Side-chain changes in a minibinder against a Thermonema lipopolysaccharide-assembly protein

The target was a lipopolysaccharide-assembly protein from Thermonema, or possibly one domain of it: MVWRTYKIKTPVYWLLLLLPALYACGHYSFSGVSTNAQSITVSTFFNNAGAGPADLAQNLTIQLRDYYQRNSRLAVVNEGGELYVEGEIINYSVAPIAPTGNDRSAQTRLSIAVRIRFVNTLNESENFEETITQYADFDQGLSLSDVENAKVQEILDKIIFDIFQRTVANW

The starting design was a minibinder of 64 residues: LEELLKEMLKMMREEIKTIKRLIKMAEESGNPEMAEEFKEMLSEAQKRHTKVSFMLMEVKRASQ

Predicted starting complex, target first:
Amino acid sequence: MVWRTYKIKTPVYWLLLLLPALYACGHYSFSGVSTNAQSITVSTFFNNAGAGPADLAQNLTIQLRDYYQRNSRLAVVNEGGELYVEGEIINYSVAPIAPTGNDRSAQTRLSIAVRIRFVNTLNESENFEETITQYADFDQGLSLSDVENAKVQEILDKIIFDIFQRTVANW
Amino acid sequence: LEELLKEMLKMMREEIKTIKRLIKMAEESGNPEMAEEFKEMLSEAQKRHTKVSFMLMEVKRASQ
């Protein structure tokens, strides 16, 4: 009597190899930033651009903290967070831009740049330092003083979204 | 200097993980006083890790 050898059941060996990988994959996911991080500290931002509304850095700080609180499971804590964000406003500038597309009116661009540093105390590979720049445009015929509050808020919303995406929404 | 800071951060991360496990064990054993002590230790460990992380970032920047 001739026994069939196990060579035809090669897929069974691959299934056995997958069990450790599945366990490791699941374990790794639980060890990741989103699995272990439960708190964040957002330090008070500073305005080092020398321009812009006096409360610009404070408003950015407050709104960023609120954004983390409302859009994540992270507890926002004053110190000792598992995640840490700090930053500074490094540019606040207004410059003309040429119209593009169908808009024939000259535009003025308000730009805000923020340098941030991020630390994940549970996974150092996620630590980074990056400059985020956002802008809002308005008709050159408008005075900055008339539109500044609205345009600054538009830019802050974009910066806050970018910070959130870069820190806790990256996979 | 950079490599030593990296090794220090790895050890501090393991400290943080161990403290988190100690907190969980203290809570499961019904010892809230011990759990609060470990939570304070965790907060201090997180702050130290963050400080050393910034030192490493500065060292990397200076080497560019």

Every structure and every effect on binding described here was predicted by computer, not measured.

The first candidate, F54Y, was predicted to be strongly deleterious. Phe54, on the binder's second helix, had rested against the target's Tyr84, Glu86, Arg117 and Val119. With tyrosine there, the binder could not be placed on the target with confidence. The added hydroxyl may have been costly to bury, but there were no reliable contacts to check that idea against. The starting design remained the current lead.

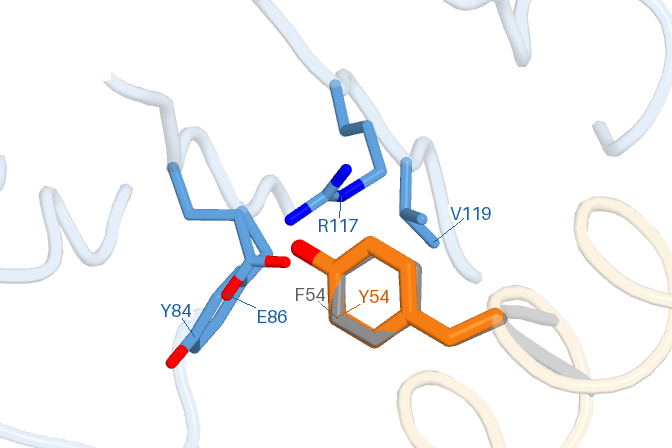
F54Y is shown with the old side chain in gray, the new one in orange and the target's Tyr84, Glu86, Arg117 and Val119 in blue. The close-ups each come from a single predicted structure, whose polar contacts are dashed; only those that persist from model to model count as bonds in the text.

S43V+T50V gave a predicted gain and became the current lead. Both substitutions replaced a small hydroxyl-bearing residue on the second helix with valine. Ser43 had only grazed the target's loop residues Glu79 and Gly80, whereas Val43 settled against them. Val50 kept threonine's contacts with the target's Tyr84 and Val119, offering them a similar shape without the polar group. Better nonpolar packing plausibly outweighed some contact lost elsewhere with the target's Glu79 and Glu124, though neither substitution could be credited alone.

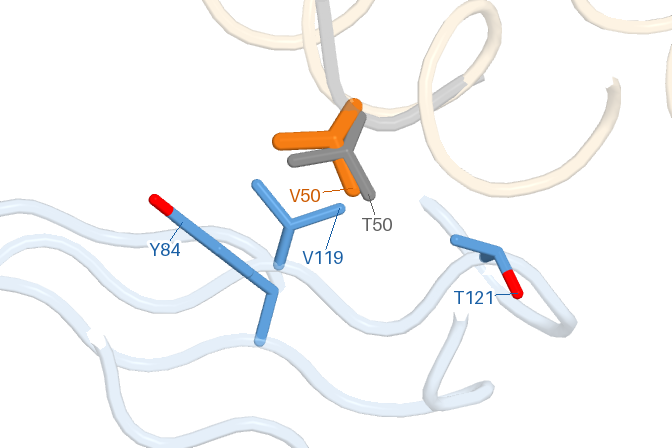
T50V is shown beside the target's Tyr84, Val119 and Thr121.

F54L was expected to help, and it was carried forward along with the valines. Leucine gave up the ring's contact with the target's Tyr84 but still met Glu86, Arg117 and Val119. Elsewhere, the binder's Lys47 and His49 gained contact with the target's Glu79 and Glu124, respectively, while its Val43 lost the target's Gly80. A somewhat smaller, still hydrophobic side chain may have let the helix sit more comfortably on the target's strands.

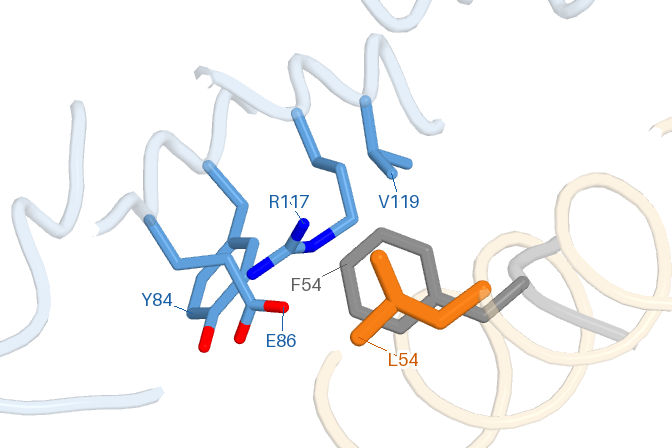
F54L appears with the target's Tyr84, Glu86, Arg117 and Val119.

V43I was predicted to be neutral and was not kept. Valine and isoleucine both lay against the target's Glu79, so the extra carbon found no new partner.

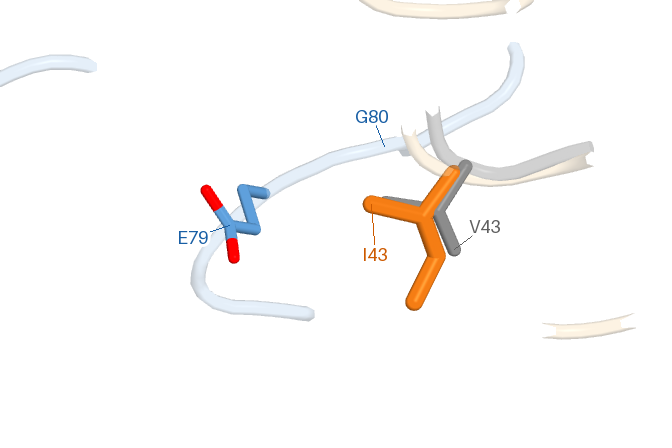
V43I is drawn next to the target's Glu79 and Gly80.

K10R was expected to make little difference. Lys10, on the binder's first helix, only brushed the target's Glu124, and arginine formed no lasting contact despite carrying the same complementary charge. The current lead kept its lysine.

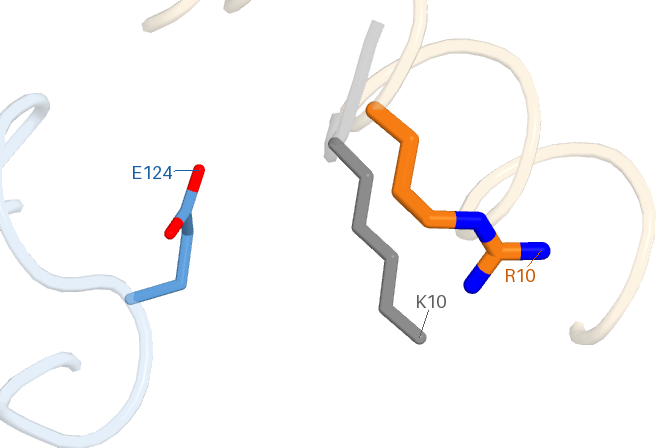
K10R is shown with the target's Glu124.

R61N brought no clear predicted gain or loss and was set aside. Near the end of the binder's second helix, Arg61 formed a salt bridge with the target's Glu129 but also sat near the target's positively charged Arg115. Asparagine hydrogen-bonded to Glu129 instead. Giving up an attraction and a repulsion together may have been a roughly even trade.

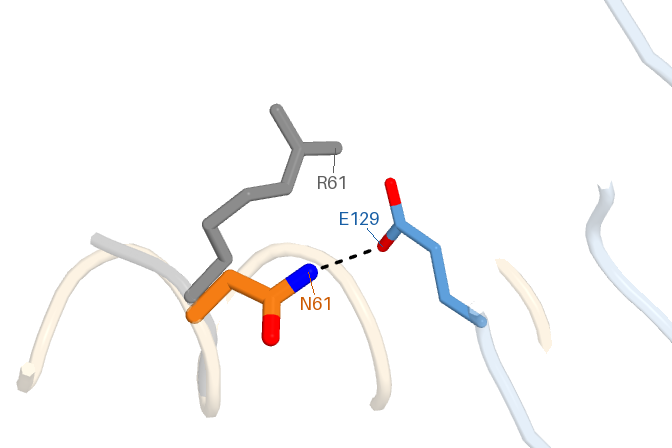
R61N appears beside the target's Glu129.

V50L+M57L produced a large predicted loss, leaving the current lead unchanged. On the binder's second helix, Leu50 touched the target's Tyr84 and Val119, where valine in the current lead touched only Tyr84. Leu57 retained methionine's target partners, Arg117, Asn127 and Phe128. These contacts did not explain the loss. Crowding by the larger residue at position 50 was one possibility, but neither leucine was tried alone.

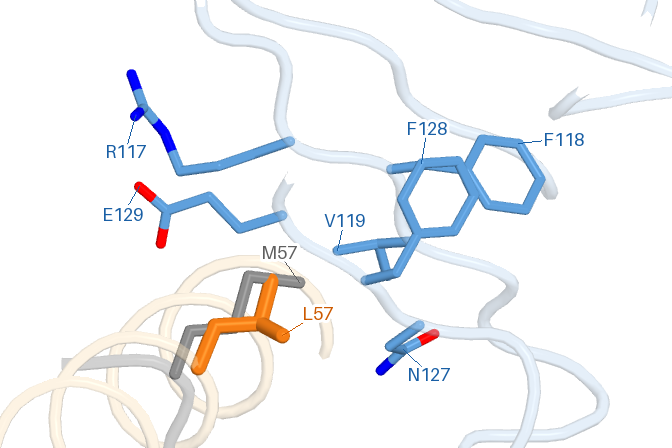
M57L is shown near the target's Arg117, Asn127 and Phe128, with the old binder laid onto the new pose.

L9K+K20F was expected to hurt badly and was dropped. On the binder's first helix, Lys9 kept leucine's contact with the target's Glu124 and added a salt bridge, but the binder's Arg13 lost its own bridge to that glutamate. Replacing Lys20 removed a salt bridge to the target's Glu82, and the new phenylalanine leaned on the target's Phe30 instead. Disturbed charge pairing may have contributed, although this candidate could not separate the two substitutions.

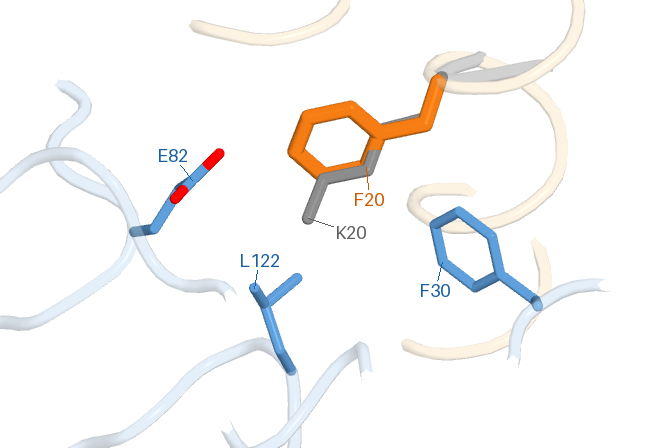
K20F is shown with the target's Phe30, Glu82 and Leu122, with the old binder overlaid on the new pose.

S53A was predicted to be beneficial and joined the current lead. Both serine and alanine at this second-helix position sat against the target's Val119. Alanine favors helices and presents a plain methyl group to that hydrophobic neighbor, and either property could account for the gain. The binder's Ile16 also came into contact with the target's Thr121, while its His49 lost touch with the target's Glu124.

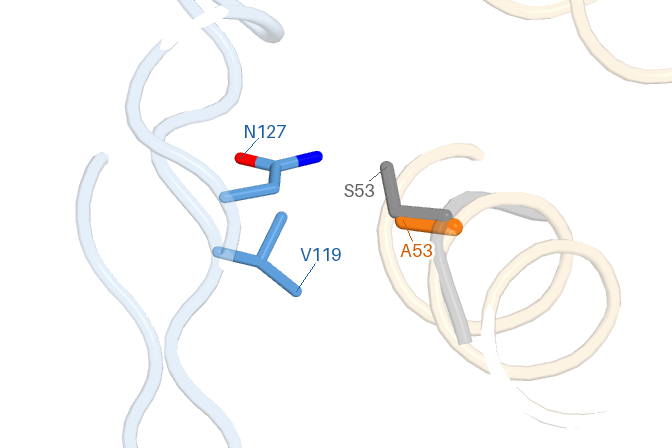
S53A is drawn with the target's Val119 and Asn127.

Q46R came out neutral in the predictions and was not adopted. Gln46, on the binder's second helix, lay against the target's Gly80 and Glu82. Arginine kept those contacts and added a hydrogen bond to the Gly80 backbone and a salt bridge to Glu82, while the binder's Ile16 parted from the target's Thr121. That loss, or the cost of stripping water from charged groups, may have offset the new bonds.

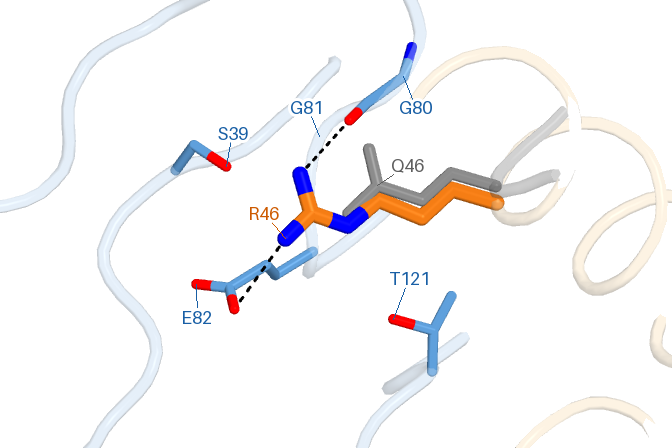
Q46R appears alongside the target's Gly80, Gly81, Glu82 and Thr121.

M57I was expected neither to help nor to hurt, so methionine stayed. Isoleucine held on to the target's Arg117 and exchanged Asn127 and Phe128 for Glu129, suggesting that this patch could accept more than one hydrophobic shape.

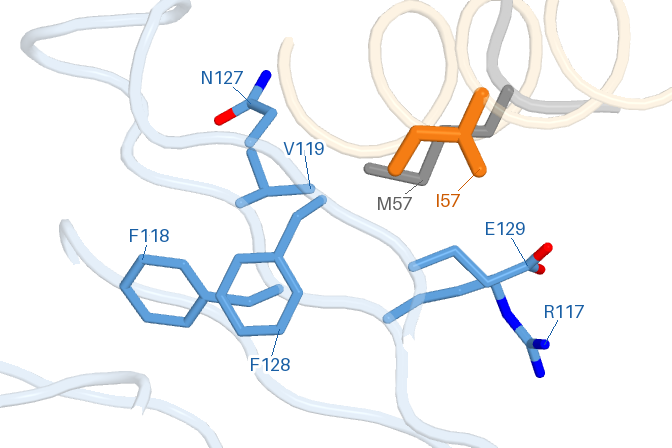
M57I is shown among the target's Arg117, Asn127, Phe128 and Glu129.

T18I+Q46R was predicted to be neutral, and neither substitution was retained. Position 18, on the binder's first helix, had no stable contact with the target as either threonine or isoleucine. Arg46 again bonded to the target's Gly80 backbone and Glu82, and the binder's Ile16 again lost the target's Thr121. As before, extra polar bonds did not amount to a better design.

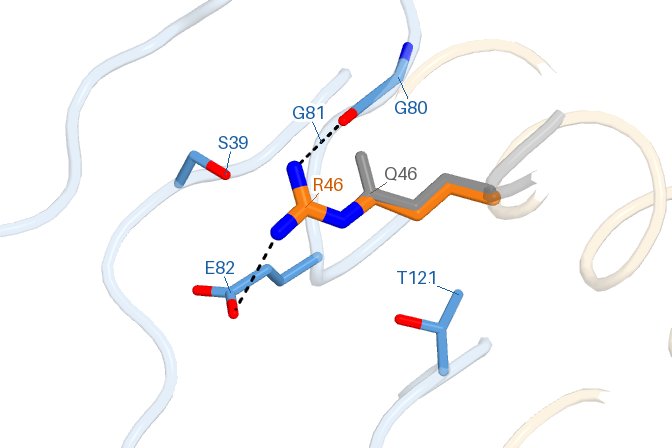
Q46R is drawn with the target's Ser39, Gly80, Gly81, Glu82 and Thr121.

M25E left predicted binding about where it was and was not kept. Neither methionine nor glutamate at this first-helix position engaged the target, which probably explained why a new negative charge mattered so little.

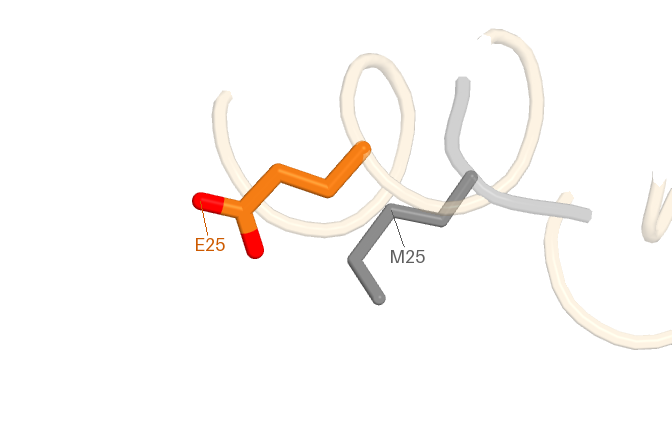
M25E is shown with no target residue close enough to draw.

For L4S, the prediction was neutral, and the current lead stood. Leu4 lay near the start of the binder's first helix with no persistent target contact, and the small, polar serine made none either.

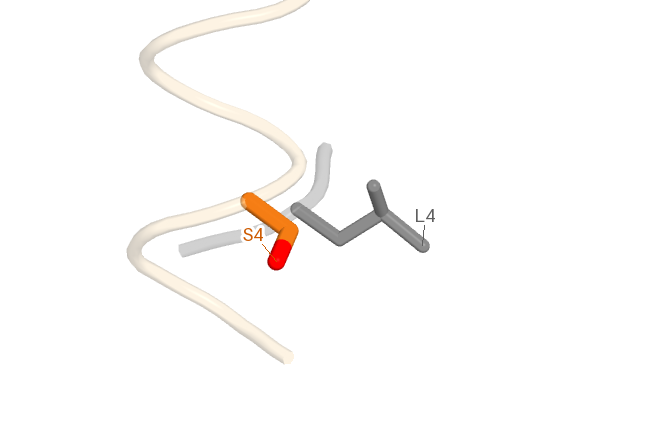
L4S appears without any target residue near enough to include.

I16V+L54V was predicted to be deleterious and was discarded. Each substitution shortened a hydrophobic binder side chain by one carbon. Val16 no longer reached the target's Thr121, and Val54 only skimmed the surface where leucine had pressed against the target's Glu86 and Arg117. The binder's Gln46 gained a hydrogen bond to the target's Thr121, but this apparently did not make up for looser packing at one or both sites.

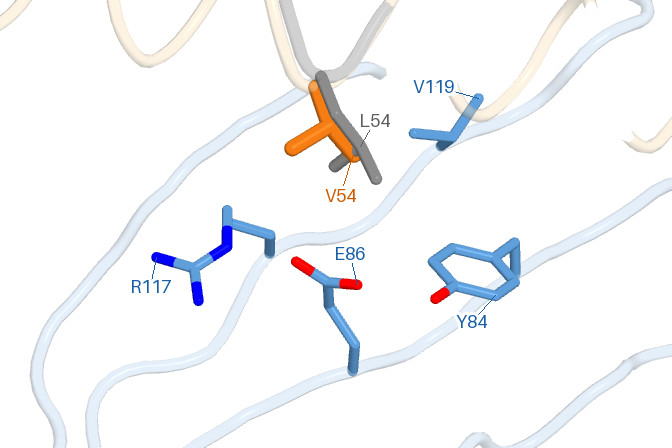
L54V is shown with the target's Tyr84, Glu86, Arg117 and Val119.

L9K on its own gave a large predicted loss and was rejected. In the current lead, Leu9 made only glancing contact with the target's Glu124, whereas lysine lay against it and formed a salt bridge. Meanwhile, the binder's Ile16 lost the target's Thr121, and its Glu44 came near the target's like-charged Glu79. Leucine may have mattered mainly for packing the binder's own helices together, a job for which lysine is poorly suited.

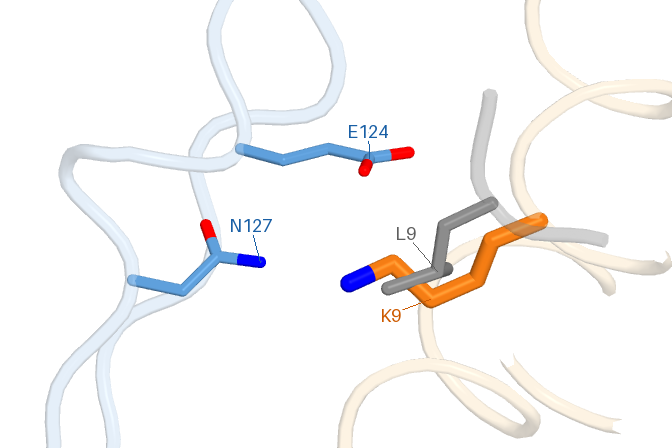
L9K appears near the target's Glu124 and Asn127.

L9S was expected to hurt, though less than lysine had, and leucine stayed. Serine hydrogen-bonded to the target's Glu124, but the binder shifted on the target. Its Arg13 lost packing against the target's Leu122 and Glu124, its Ile16 left the target's Thr121, and its Glu44 again approached the target's Glu79. Both polar replacements thus gained a local bond while unsettling other contacts, consistent with a structural role for Leu9.

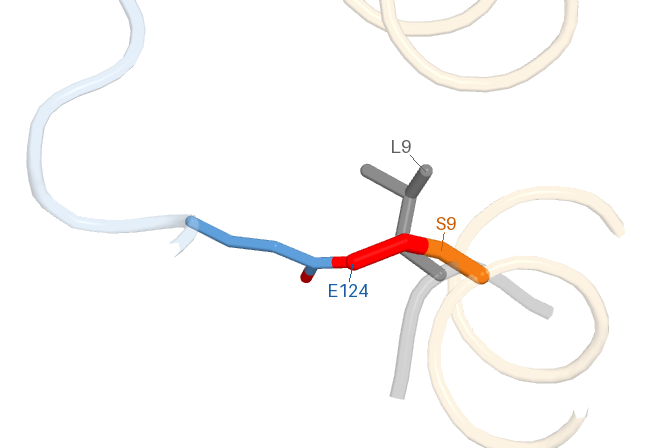
L9S is drawn beside the target's Glu124.

M57F was predicted to be neutral and was not carried forward. The ring kept methionine's contacts with the target's Arg117, Asn127 and Phe128 and extended to Glu129. As with isoleucine, a different hydrophobic shape seemed to fit without offering an advantage.

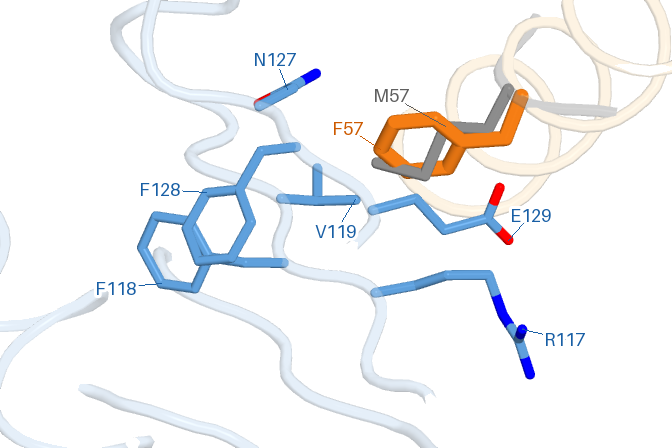
M57F is shown with the target's Arg117, Asn127, Phe128 and Glu129, with the old binder superimposed on the new pose.

The best design overall combined S43V+T50V+S53A+F54L, for a large predicted gain over the start and a confidently modelled interface: LEELLKEMLKMMREEIKTIKRLIKMAEESGNPEMAEEFKEMLVEAQKRHVKVALMLMEVKRASQ

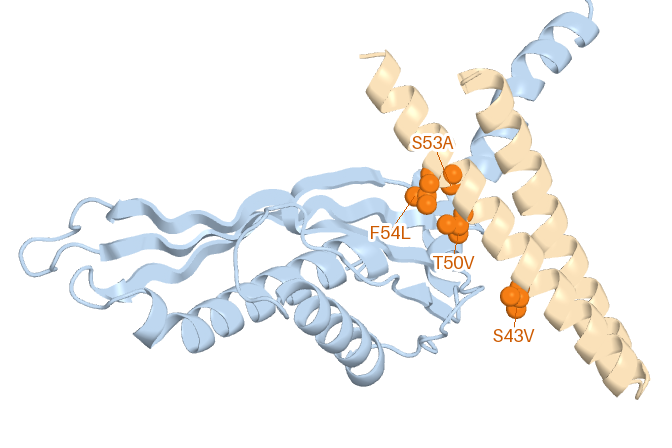
The whole final complex is shown with the target in pale blue, the binder in pale orange and the side chains that differ from the start as orange spheres.

Against this target, the predictions favored a second helix presenting modestly sized nonpolar side chains to the target's strands: Val50 on Tyr84, Ala53 on Val119, and Leu54 on Glu86 and Arg117. Ala53 and Leu54 each brought a predicted gain alone, while Val50 did so together with Val43, which met the target's Glu79. Binder position 43 also accepted isoleucine, and position 57, by the target's Arg117, did about equally well with methionine, isoleucine or phenylalanine.

Around that core, the favored design paired its Arg13, Lys20, Lys47 and Arg61 with the target's Glu124, Glu82, Glu79 and Glu129, respectively, although asparagine served as well at position 61. The binder's Ile16 and His49 rested on the target's Thr121, and its Gln46 on the target's Gly80 and Glu82. The predictions argued against tyrosine at binder position 54, polar replacements for Leu9, and the pairs V50L+M57L and I16V+L54V. On the whole, they rewarded well-fitted nonpolar side chains more than added salt bridges or hydrogen bonds.